Target, eukaryotic translation initiation factor 5: MSVNVNRSVSDQSYHYKMPRLIAKVEGKGNEIKTGIVNMVDIAKALNEPPTYPTKYFGCELGAQNQFDVKNDCYIVNGSHEANKLQDMLDGFIKNFFSLS

Starting antibody Fv, numbered sequentially along each chain: VH: EVKLHQSGAELVNPGASVKISCKAPGYPSPIHLMEWVKQRPGHGLEWIGEIILTSGFANYNEKFKDKATFTADTSSNTAYMQLSSLTSDDSAVYYCAKSEFDYWGQGTTVTVSS VL: DIELTQSPSSMYASLGERVTITCKASQDISGELNWFQQKPGKSPKTLIYHADDLADGVPSRFSGSGSGQDYSLIISSLEFEDMGIYYCLQAKGQPPTFGGGTKLELK

A model of the two together, with the target as the first chain:
Amino acid sequence: MSVNVNRSVSDQSYHYKMPRLIAKVEGKGNEIKTGIVNMVDIAKALNEPPTYPTKYFGCELGAQNQFDVKNDCYIVNGSHEANKLQDMLDGFIKNFFSLS
Amino acid sequence: EVKLHQSGAELVNPGASVKISCKAPGYPSPIHLMEWVKQRPGHGLEWIGEIILTSGFANYNEKFKDKATFTADTSSNTAYMQLSSLTSDDSAVYYCAKSEFDYWGQGTTVTVSS
Amino acid sequence: DIELTQSPSSMYASLGERVTITCKASQDISGELNWFQQKPGKSPKTLIYHADDLADGVPSRFSGSGSGQDYSLIISSLEFEDMGIYYCLQAKGQPPTFGGGTKLELK
């Protein structure tokens, strides 16, 4: 399923269909991590490897990443809400298109 | 055929700084991620860090965080790595790489004279 | 950091010989291991992604295998052009780290 995640603050019509980001927080204590369940589909909409948006989140949040590409596992360490991750990605994409 | 083009060889004095460039072929992409790698004989390959060209956000190997500084020029799709306070241990070939090491630059040799 | 130990550090082999190079990780890396070939004076070239996925344009005599901590690069029948240094790289965690390399020389 694909939805247009270009939110109302976009100044530019971007003709991509990016699914809504789905995140799952797992673990306990110091091992809490957030897996982005549909990162492959998100990355496909961006025409990027799925590791790239995951690394973007890690860089922005100051958190380490973990990967298991064959099992579609894309992790940002720590507890992160899907809506926050979505807003970060939308803002980054908006700024990219504003520069073009 | 993605080709990464790096700046030419550098012969420099100890204590100086150098700035290496790496130009990628451009087409629009929200996330341009560039990796930097050091190769010194007898020490193999070492990951220095990575930069997102479109934002300038960088992630450094802790080992190199006081040695290397990444910058980028998004209009030219060019990444830069500055190496500071050079010593003989910094004499090496430095590579940029893209798409998680799918595409490598030709390498830039830095030689720190004694 | 995740350490990768390659074996052997160097070897000689004859044309047509089956060659196996190993890479052992200090912890489970879930198949997040790539193999590279570097010929003298050249940049590294990717051979294998994710333990066993052959890169485009790489001859089918190259293959990779392994899981967990133990990985292998296999050249089924060595050719003259295969001489060089081979490196493994883990991308499971940060920082990504390389093995020490294996120098492959023809007899």

The structures and all effects on binding described here came from computational prediction, so they are plausible estimates rather than measurements.

## Mutant 1: VH H32E, VL K92F

Together, VH H32E and VL K92F were predicted to improve binding. In CDR-L3, VL Lys92 had hydrogen-bonded to the backbone of Phe67, in a target strand. VL Phe92 kept the backbone-to-backbone bond and also lay against the target's Gln66. In CDR-H1, VH residue 32 merely traded a faint contact with target Glu48 for one with Tyr52. The added packing may have helped, though neither mutation was tested alone. This mutant became the current lead.

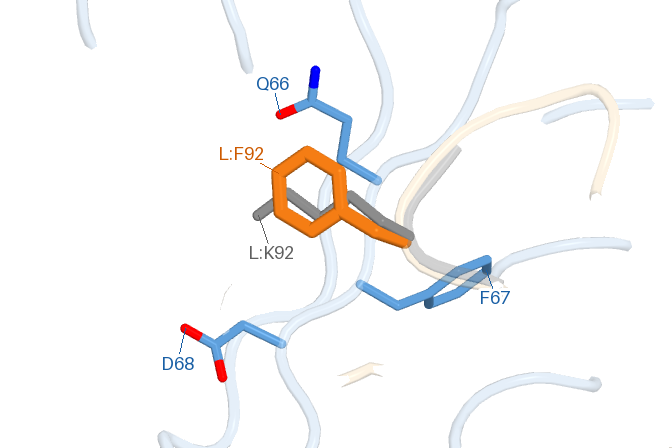
VL K92F near target Gln66, Phe67 and Asp68, with the old side chain gray, the new one orange and target residues blue. Here and below, any dashes link polar atoms that lie close in one sampled model; the description keeps to bonds found in a majority of the models.

## Mutant 2: VH I31V, L33D, E35D

The CDR-H1 mutations VH I31V, L33D and E35D were predicted to impair binding severely, and no reliable complex emerged. VH Ile31 had nestled against the target's Tyr52, Pro53, Tyr56 and Phe92. VH Leu33 had touched target Tyr52 and Lys55, and VH Glu35 had formed a salt bridge with that lysine. Shortening all three side chains probably loosened the fit, while an aspartate in place of leucine put charge where a nonpolar surface had been.

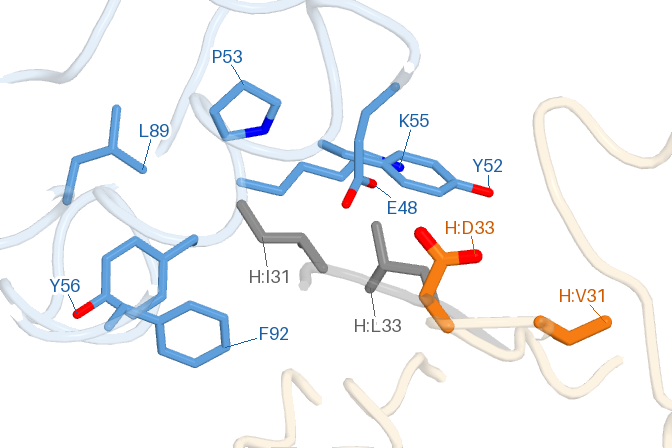
VH I31V and L33D, laid onto the earlier design's pose, near target Glu48, Tyr52, Pro53, Lys55, Tyr56 and Phe92.

## Mutant 3: VH P28Y, F57R, VL Q94K

Combining VH P28Y and F57R with VL Q94K was computed to be highly unfavorable, leaving the binding mode uncertain. VH Phe57, in CDR-H2, had rested on Tyr56 and Glu60 of a target helix. Arginine might pair with a glutamate, but it is a poor substitute for a nonpolar ring. VL Gln94 had bonded to the backbone of target Asn65, and VH Pro28 had only grazed target Phe96. Any of these mutations could have contributed.

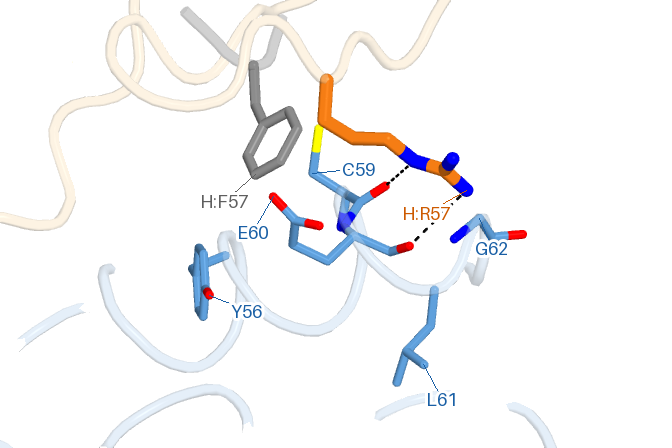
VH F57R near target Tyr56, Cys59 and Glu60.

## Mutant 4: VH I52D

On its own, VH I52D was predicted to weaken binding sharply, and the antibody could no longer be placed reliably. VH Ile52, in CDR-H2, had sat against the target's Tyr56. Burying a carboxylate strips away its water, a cost that a neighboring aromatic ring does little to repay. The position therefore seemed to need a nonpolar side chain.

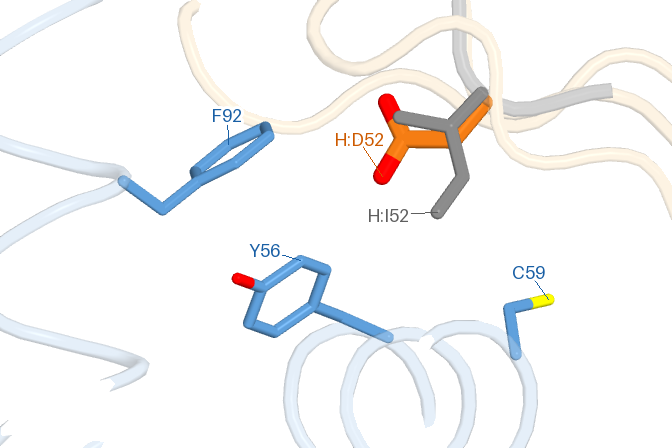
VH I52D, laid onto the earlier design's pose, near target Tyr56, Cys59 and Phe92.

## Mutant 5: VH I31F

VH I31F was predicted to boost binding greatly. The isoleucine had contacted the target's Glu48, Tyr52, Pro53, Tyr56 and Phe92. Phenylalanine kept these partners, along with the backbone hydrogen bond to Glu48, and also reached target Leu46, Leu89 and Ile93. These helical residues apparently lined a hydrophobic pocket that isoleucine had only partly filled. The gain came even though VL Asp53 lost its salt bridge to target Lys70. The mutant took over as the current lead.

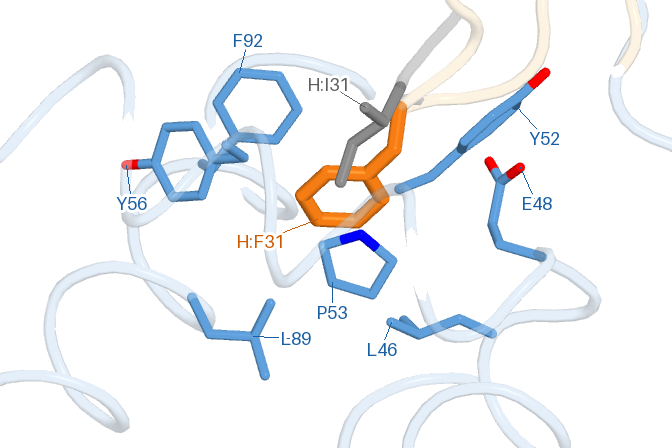
VH I31F among target Leu46, Glu48, Tyr52, Pro53, Tyr56, Leu89 and Phe92.

## Mutant 6: VH P28A, E50Q, VL D52L

VH P28A and E50Q with VL D52L were predicted to diminish binding. VH Glu50, in CDR-H2, had formed a salt bridge with target Lys55, whereas the neutral glutamine leaned on target Cys59 instead. In CDR-L2, VL Leu52 gave up the aspartate's salt bridge to target Lys70 and found no lasting replacement. VH residue 28 stayed marginal. Lost charge pairing was a plausible cause, although the mutations could not be separated.

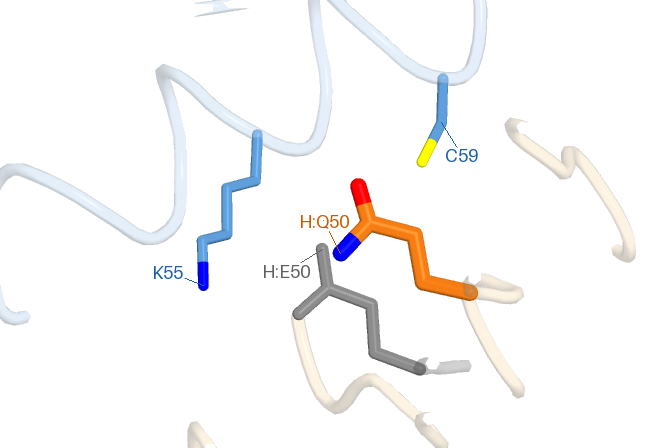
VH E50Q near target Lys55 and Cys59.

## Mutant 7: VH S99F, VL D52Y

With VH S99F and VL D52Y, predicted binding was essentially unchanged. In CDR-H3, VH Ser99 had made a backbone hydrogen bond with target Tyr52, and VL Asp52 had paired with target Lys70. Both interactions disappeared, and neither new ring engaged the target steadily. Those contacts thus seemed dispensable, unless small gains elsewhere offset them, which made VH E50Q the likelier suspect in mutant 6. The current lead was retained.

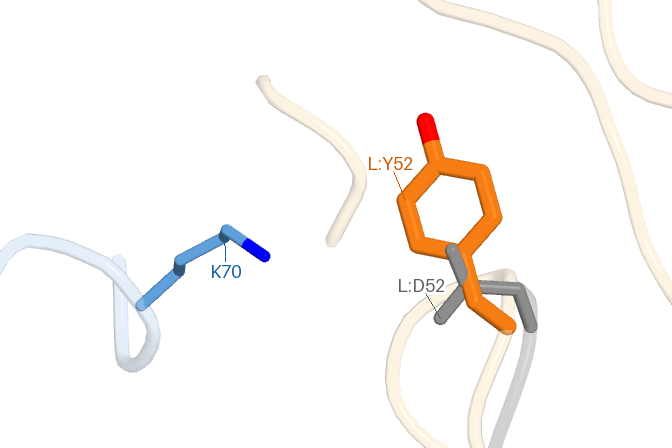
VL D52Y near target Lys70.

## Mutant 8: VH P30K, F31I, VL F92Y

The set of VH P30K, VH F31I and VL F92Y was predicted to impair binding markedly. Back at isoleucine, VH residue 31 lost touch with target Leu46, Tyr56, Leu89 and Ile93. In CDR-H1, VH Lys30 kept the proline's contact with target Phe96 and added hydrogen bonds to Leu46 and Glu48. VL Tyr92 leaned on target Phe67 rather than Gln66. Given mutant 5, the underfilled pocket probably explained much of the loss.

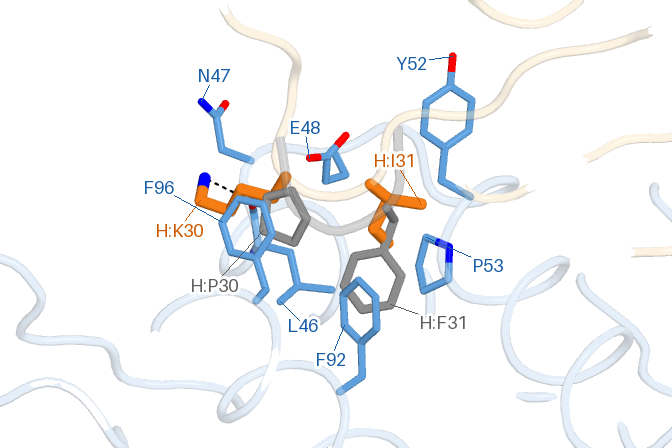
VH F31I and P30K near target Leu46, Glu48, Tyr52, Pro53, Phe92 and Phe96.

## Mutant 9: VH L33R, A58D, VL D53G

A large loss of binding was predicted for VH L33R and A58D with VL D53G, and the modelled complex was unreliable. VH Leu33 had lain against target Tyr52 and Lys55, so arginine would have brought bulk and positive charge next to a lysine. That seemed the likeliest problem, since VH Ala58 and VL Asp53 had only brushed target Cys59 and Lys70, respectively. As in mutant 2, however, the charge at VH position 33 was not tested alone.

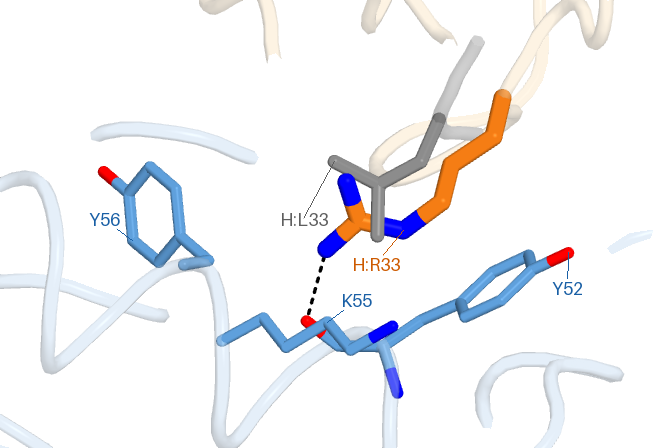
VH L33R near target Tyr52, Lys55 and Tyr56.

## Mutant 10: VH P30F, S99N

Pairing VH P30F with S99N was computed to be strongly unfavorable. VH Phe30 spread beyond the proline's partner, target Phe96, to Tyr14, Leu46, Ile93 and Phe97, while VH Asn99 preserved the backbone bond to target Tyr52. Meanwhile, VH Phe31 lost contact with target Ile93, and VH Phe57 with target Phe92. The new ring may have disturbed its neighbors, or the loop may have missed proline's rigidity. Broader contact at one position did not ensure a better prediction.

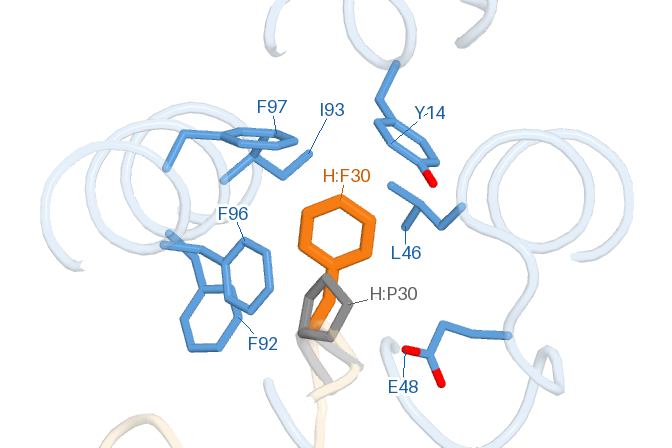
VH P30F near target Tyr14, Leu46, Ile93, Phe96 and Phe97.

## Mutant 11: VH P30R, I52F

VH P30R and I52F were predicted to weaken binding substantially. VH Arg30 touched target Phe96 and Phe97 and made a backbone hydrogen bond with Glu48. VH Phe52 kept the isoleucine's contact with target Tyr56 and added Lys55. These contacts did not explain the decline. Removing the proline was again a possible cause, as was crowding by the larger ring.

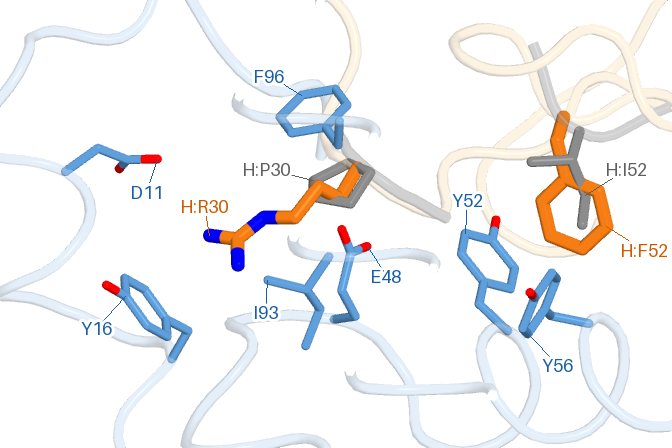
VH P30R and I52F near target Glu48, Tyr52, Tyr56, Ile93 and Phe96.

## Mutant 12: VH P30S, VL D52Y

VH P30S alongside VL D52Y was predicted to diminish binding drastically, with no dependable arrangement of the complex. VH Pro30 had rested on target Phe96, and VL Asp52 had paired with target Lys70. Because VL D52Y had been tolerated in mutant 7, suspicion fell on the serine, which offers neither proline's nonpolar ring nor its restraint on the backbone.

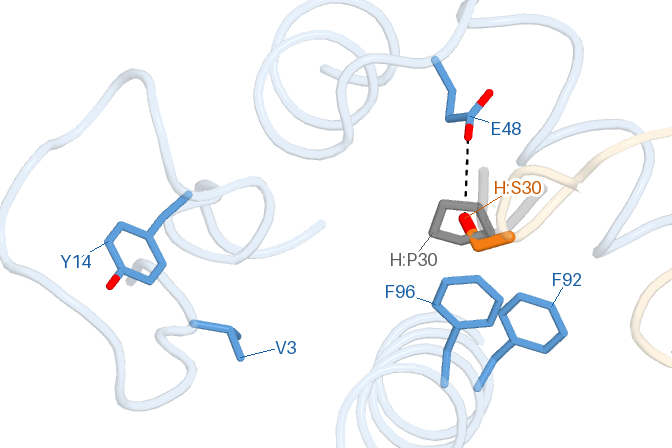
VH P30S near target Tyr14, Glu48, Phe92 and Phe96.

## Mutant 13: VH M34I

The single mutation VH M34I was computed to be unfavorable. Neither side chain at this CDR-H1 position made lasting contact with the target, yet VH Glu50 no longer lay against target Lys55, and VH Tyr27 left target Phe96. The effect was presumably indirect. This position usually faces the antibody's core, where a branched side chain could shift the loops above it.

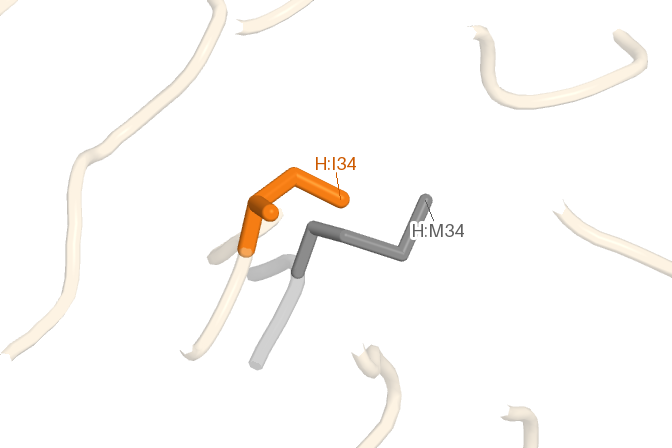
VH M34I, with no target residue close enough to be drawn.

## Mutant 14: VH P30K

Tested alone, VH P30K was predicted to impair binding. The lysine kept the contact with target Phe96, reached Tyr16, bonded to the backbone of Leu46 and formed a salt bridge with Glu48. These additions were evidently not enough. Lysine, phenylalanine, arginine and serine had now all appeared here in less favorable mutants. Their varied chemistry suggested that proline itself mattered, perhaps by shaping the loop that presented VH Phe31.

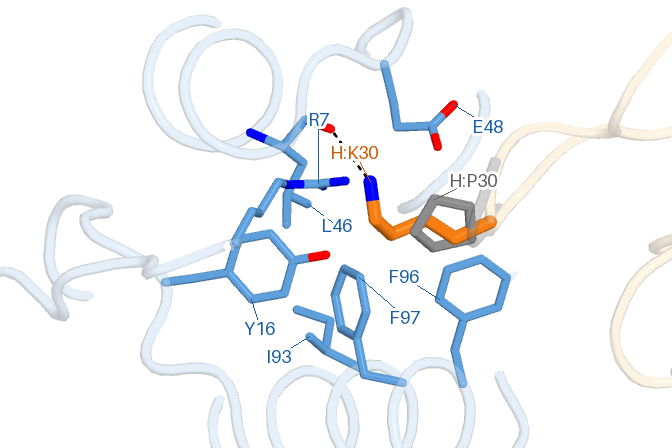
VH P30K near target Tyr16, Leu46, Glu48 and Phe96.

## Mutant 15: VH P28T, E100D, VL G93I

VH P28T and E100D with VL G93I were predicted to strengthen binding. In CDR-H3, VH Asp100 kept the glutamate's hydrogen bond to target Thr51 and added a salt bridge to Lys55, already paired with VH Glu35 and Glu50. In CDR-L3, VL Ile93 lay against target Gln66, where glycine had only skimmed Asn65. VH Thr28 remained peripheral, near target Arg7. VH Phe31 lost its backbone bond to target Glu48 but stayed in the pocket.

The new charge pair and the added packing were both plausible contributors, though neither was isolated. All three mutations were carried into the current lead.

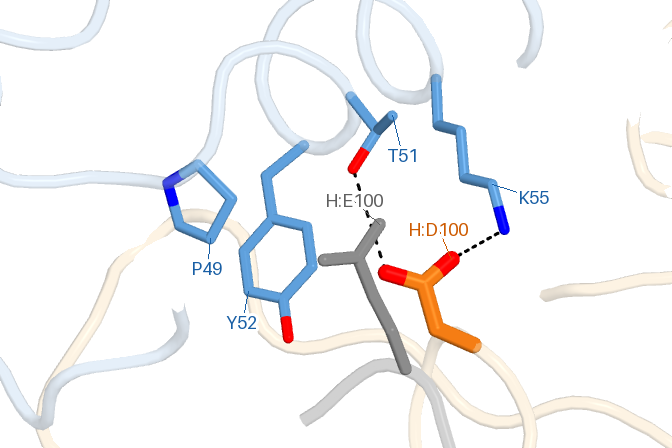
VH E100D near target Thr51, Tyr52 and Lys55.

## Mutant 16: VH T28N, N59W

Binding was predicted to weaken with VH T28N and N59W. In CDR-H2, VH Asn59 had touched target Cys59 and hydrogen-bonded to Gln64 and the backbone of Ala63. Tryptophan kept the Ala63 bond but only leaned on Gln64, and VL Gln94 lost its packing against target Gln64, Asn65 and Phe67. The bulky ring may have crowded this polar junction. VH Asn28, like the threonine, made only glancing contacts.

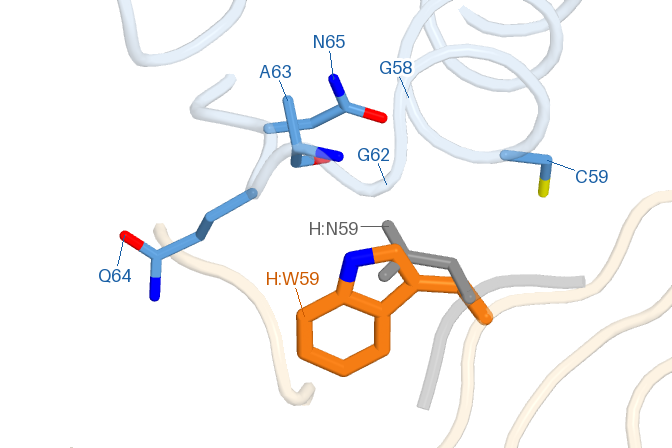
VH N59W near target Cys59, Ala63, Gln64 and Asn65.

## Mutant 17: VH S29Y, A58V, VL A91I

VH S29Y and A58V with VL A91I were computed to be very unfavorable. In CDR-H1, VH Tyr29 replaced the serine's hydrogen bond to target Glu48 with packing against Asn47 and Glu48. VH Val58 and VL Ile91, like the alanines before them, scarcely reached target Cys59 and Phe67, respectively. VH Ile52 also drew away from target Cys59 and Phe92. The added bulk may have unseated the interface, but no single mutation could be blamed.

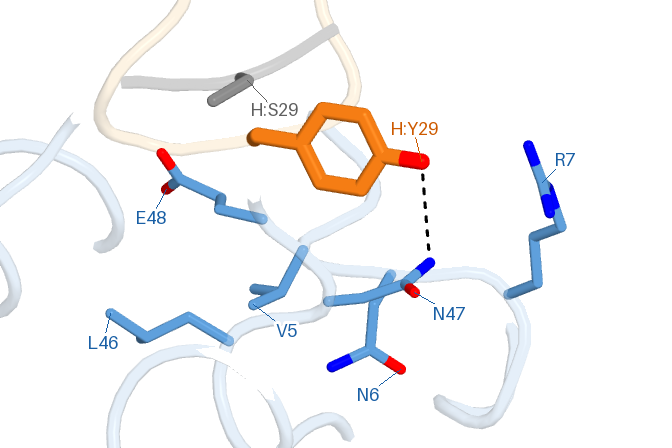
VH S29Y near target Leu46, Asn47 and Glu48.

## What the predictions favored

The best design overall was mutant 15, which carried VH P28T, I31F, H32E and E100D with VL K92F and G93I. Its interface was modelled with confidence, and it was predicted to bind far more strongly than the starting antibody.

Its sequence: VH: EVKLHQSGAELVNPGASVKISCKAPGYTSPFELMEWVKQRPGHGLEWIGEIILTSGFANYNEKFKDKATFTADTSSNTAYMQLSSLTSDDSAVYYCAKSDFDYWGQGTTVTVSS VL: DIELTQSPSSMYASLGERVTITCKASQDISGELNWFQQKPGKSPKTLIYHADDLADGVPSRFSGSGSGQDYSLIISSLEFEDMGIYYCLQAFIQPPTFGGGTKLELK

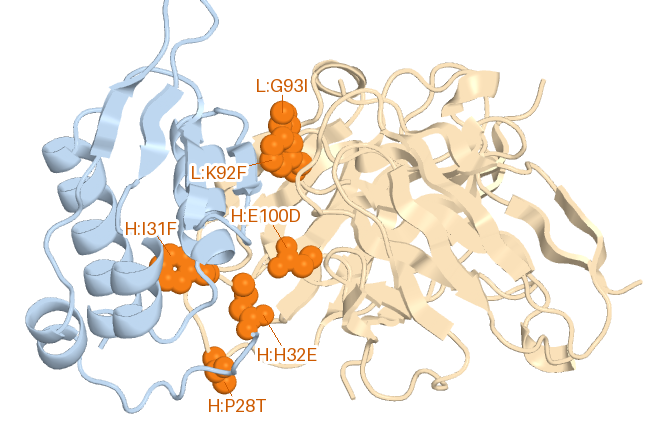
The whole final complex, with the target pale blue, the antibody pale orange and side chains that differ from the start as orange spheres.

Above all, the predictions favored phenylalanine at VH position 31, filling the target pocket lined by Leu46, Tyr52, Pro53, Tyr56, Leu89, Phe92 and Ile93. Around it they favored VH Pro30 against target Phe96, and nonpolar VH Leu33, Ile52 and Phe57 along the helix bearing target Lys55 and Tyr56.

Target Lys55 appeared to suit acidic partners, supplied by VH Glu35, Glu50 and Asp100, whereas pairing with target Lys70 seemed optional. Compact polar side chains were preferred at VH Ser29, facing target Glu48, and VH Asn59, facing target Gln64. Along the target strand from Asn65 to Asp68, the best design combined backbone hydrogen bonds with packing from VL Phe92, Ile93 and Gln94, though these positions were never varied alone.

The predictions argued most directly against shrinking VH Phe31, putting aspartate at VH position 52, replacing VH Pro30 and swapping VH Met34 for isoleucine. With less certainty, they also disfavored charge at VH positions 33 and 57, neutralizing VH Glu50, and large rings at VH positions 29 and 59.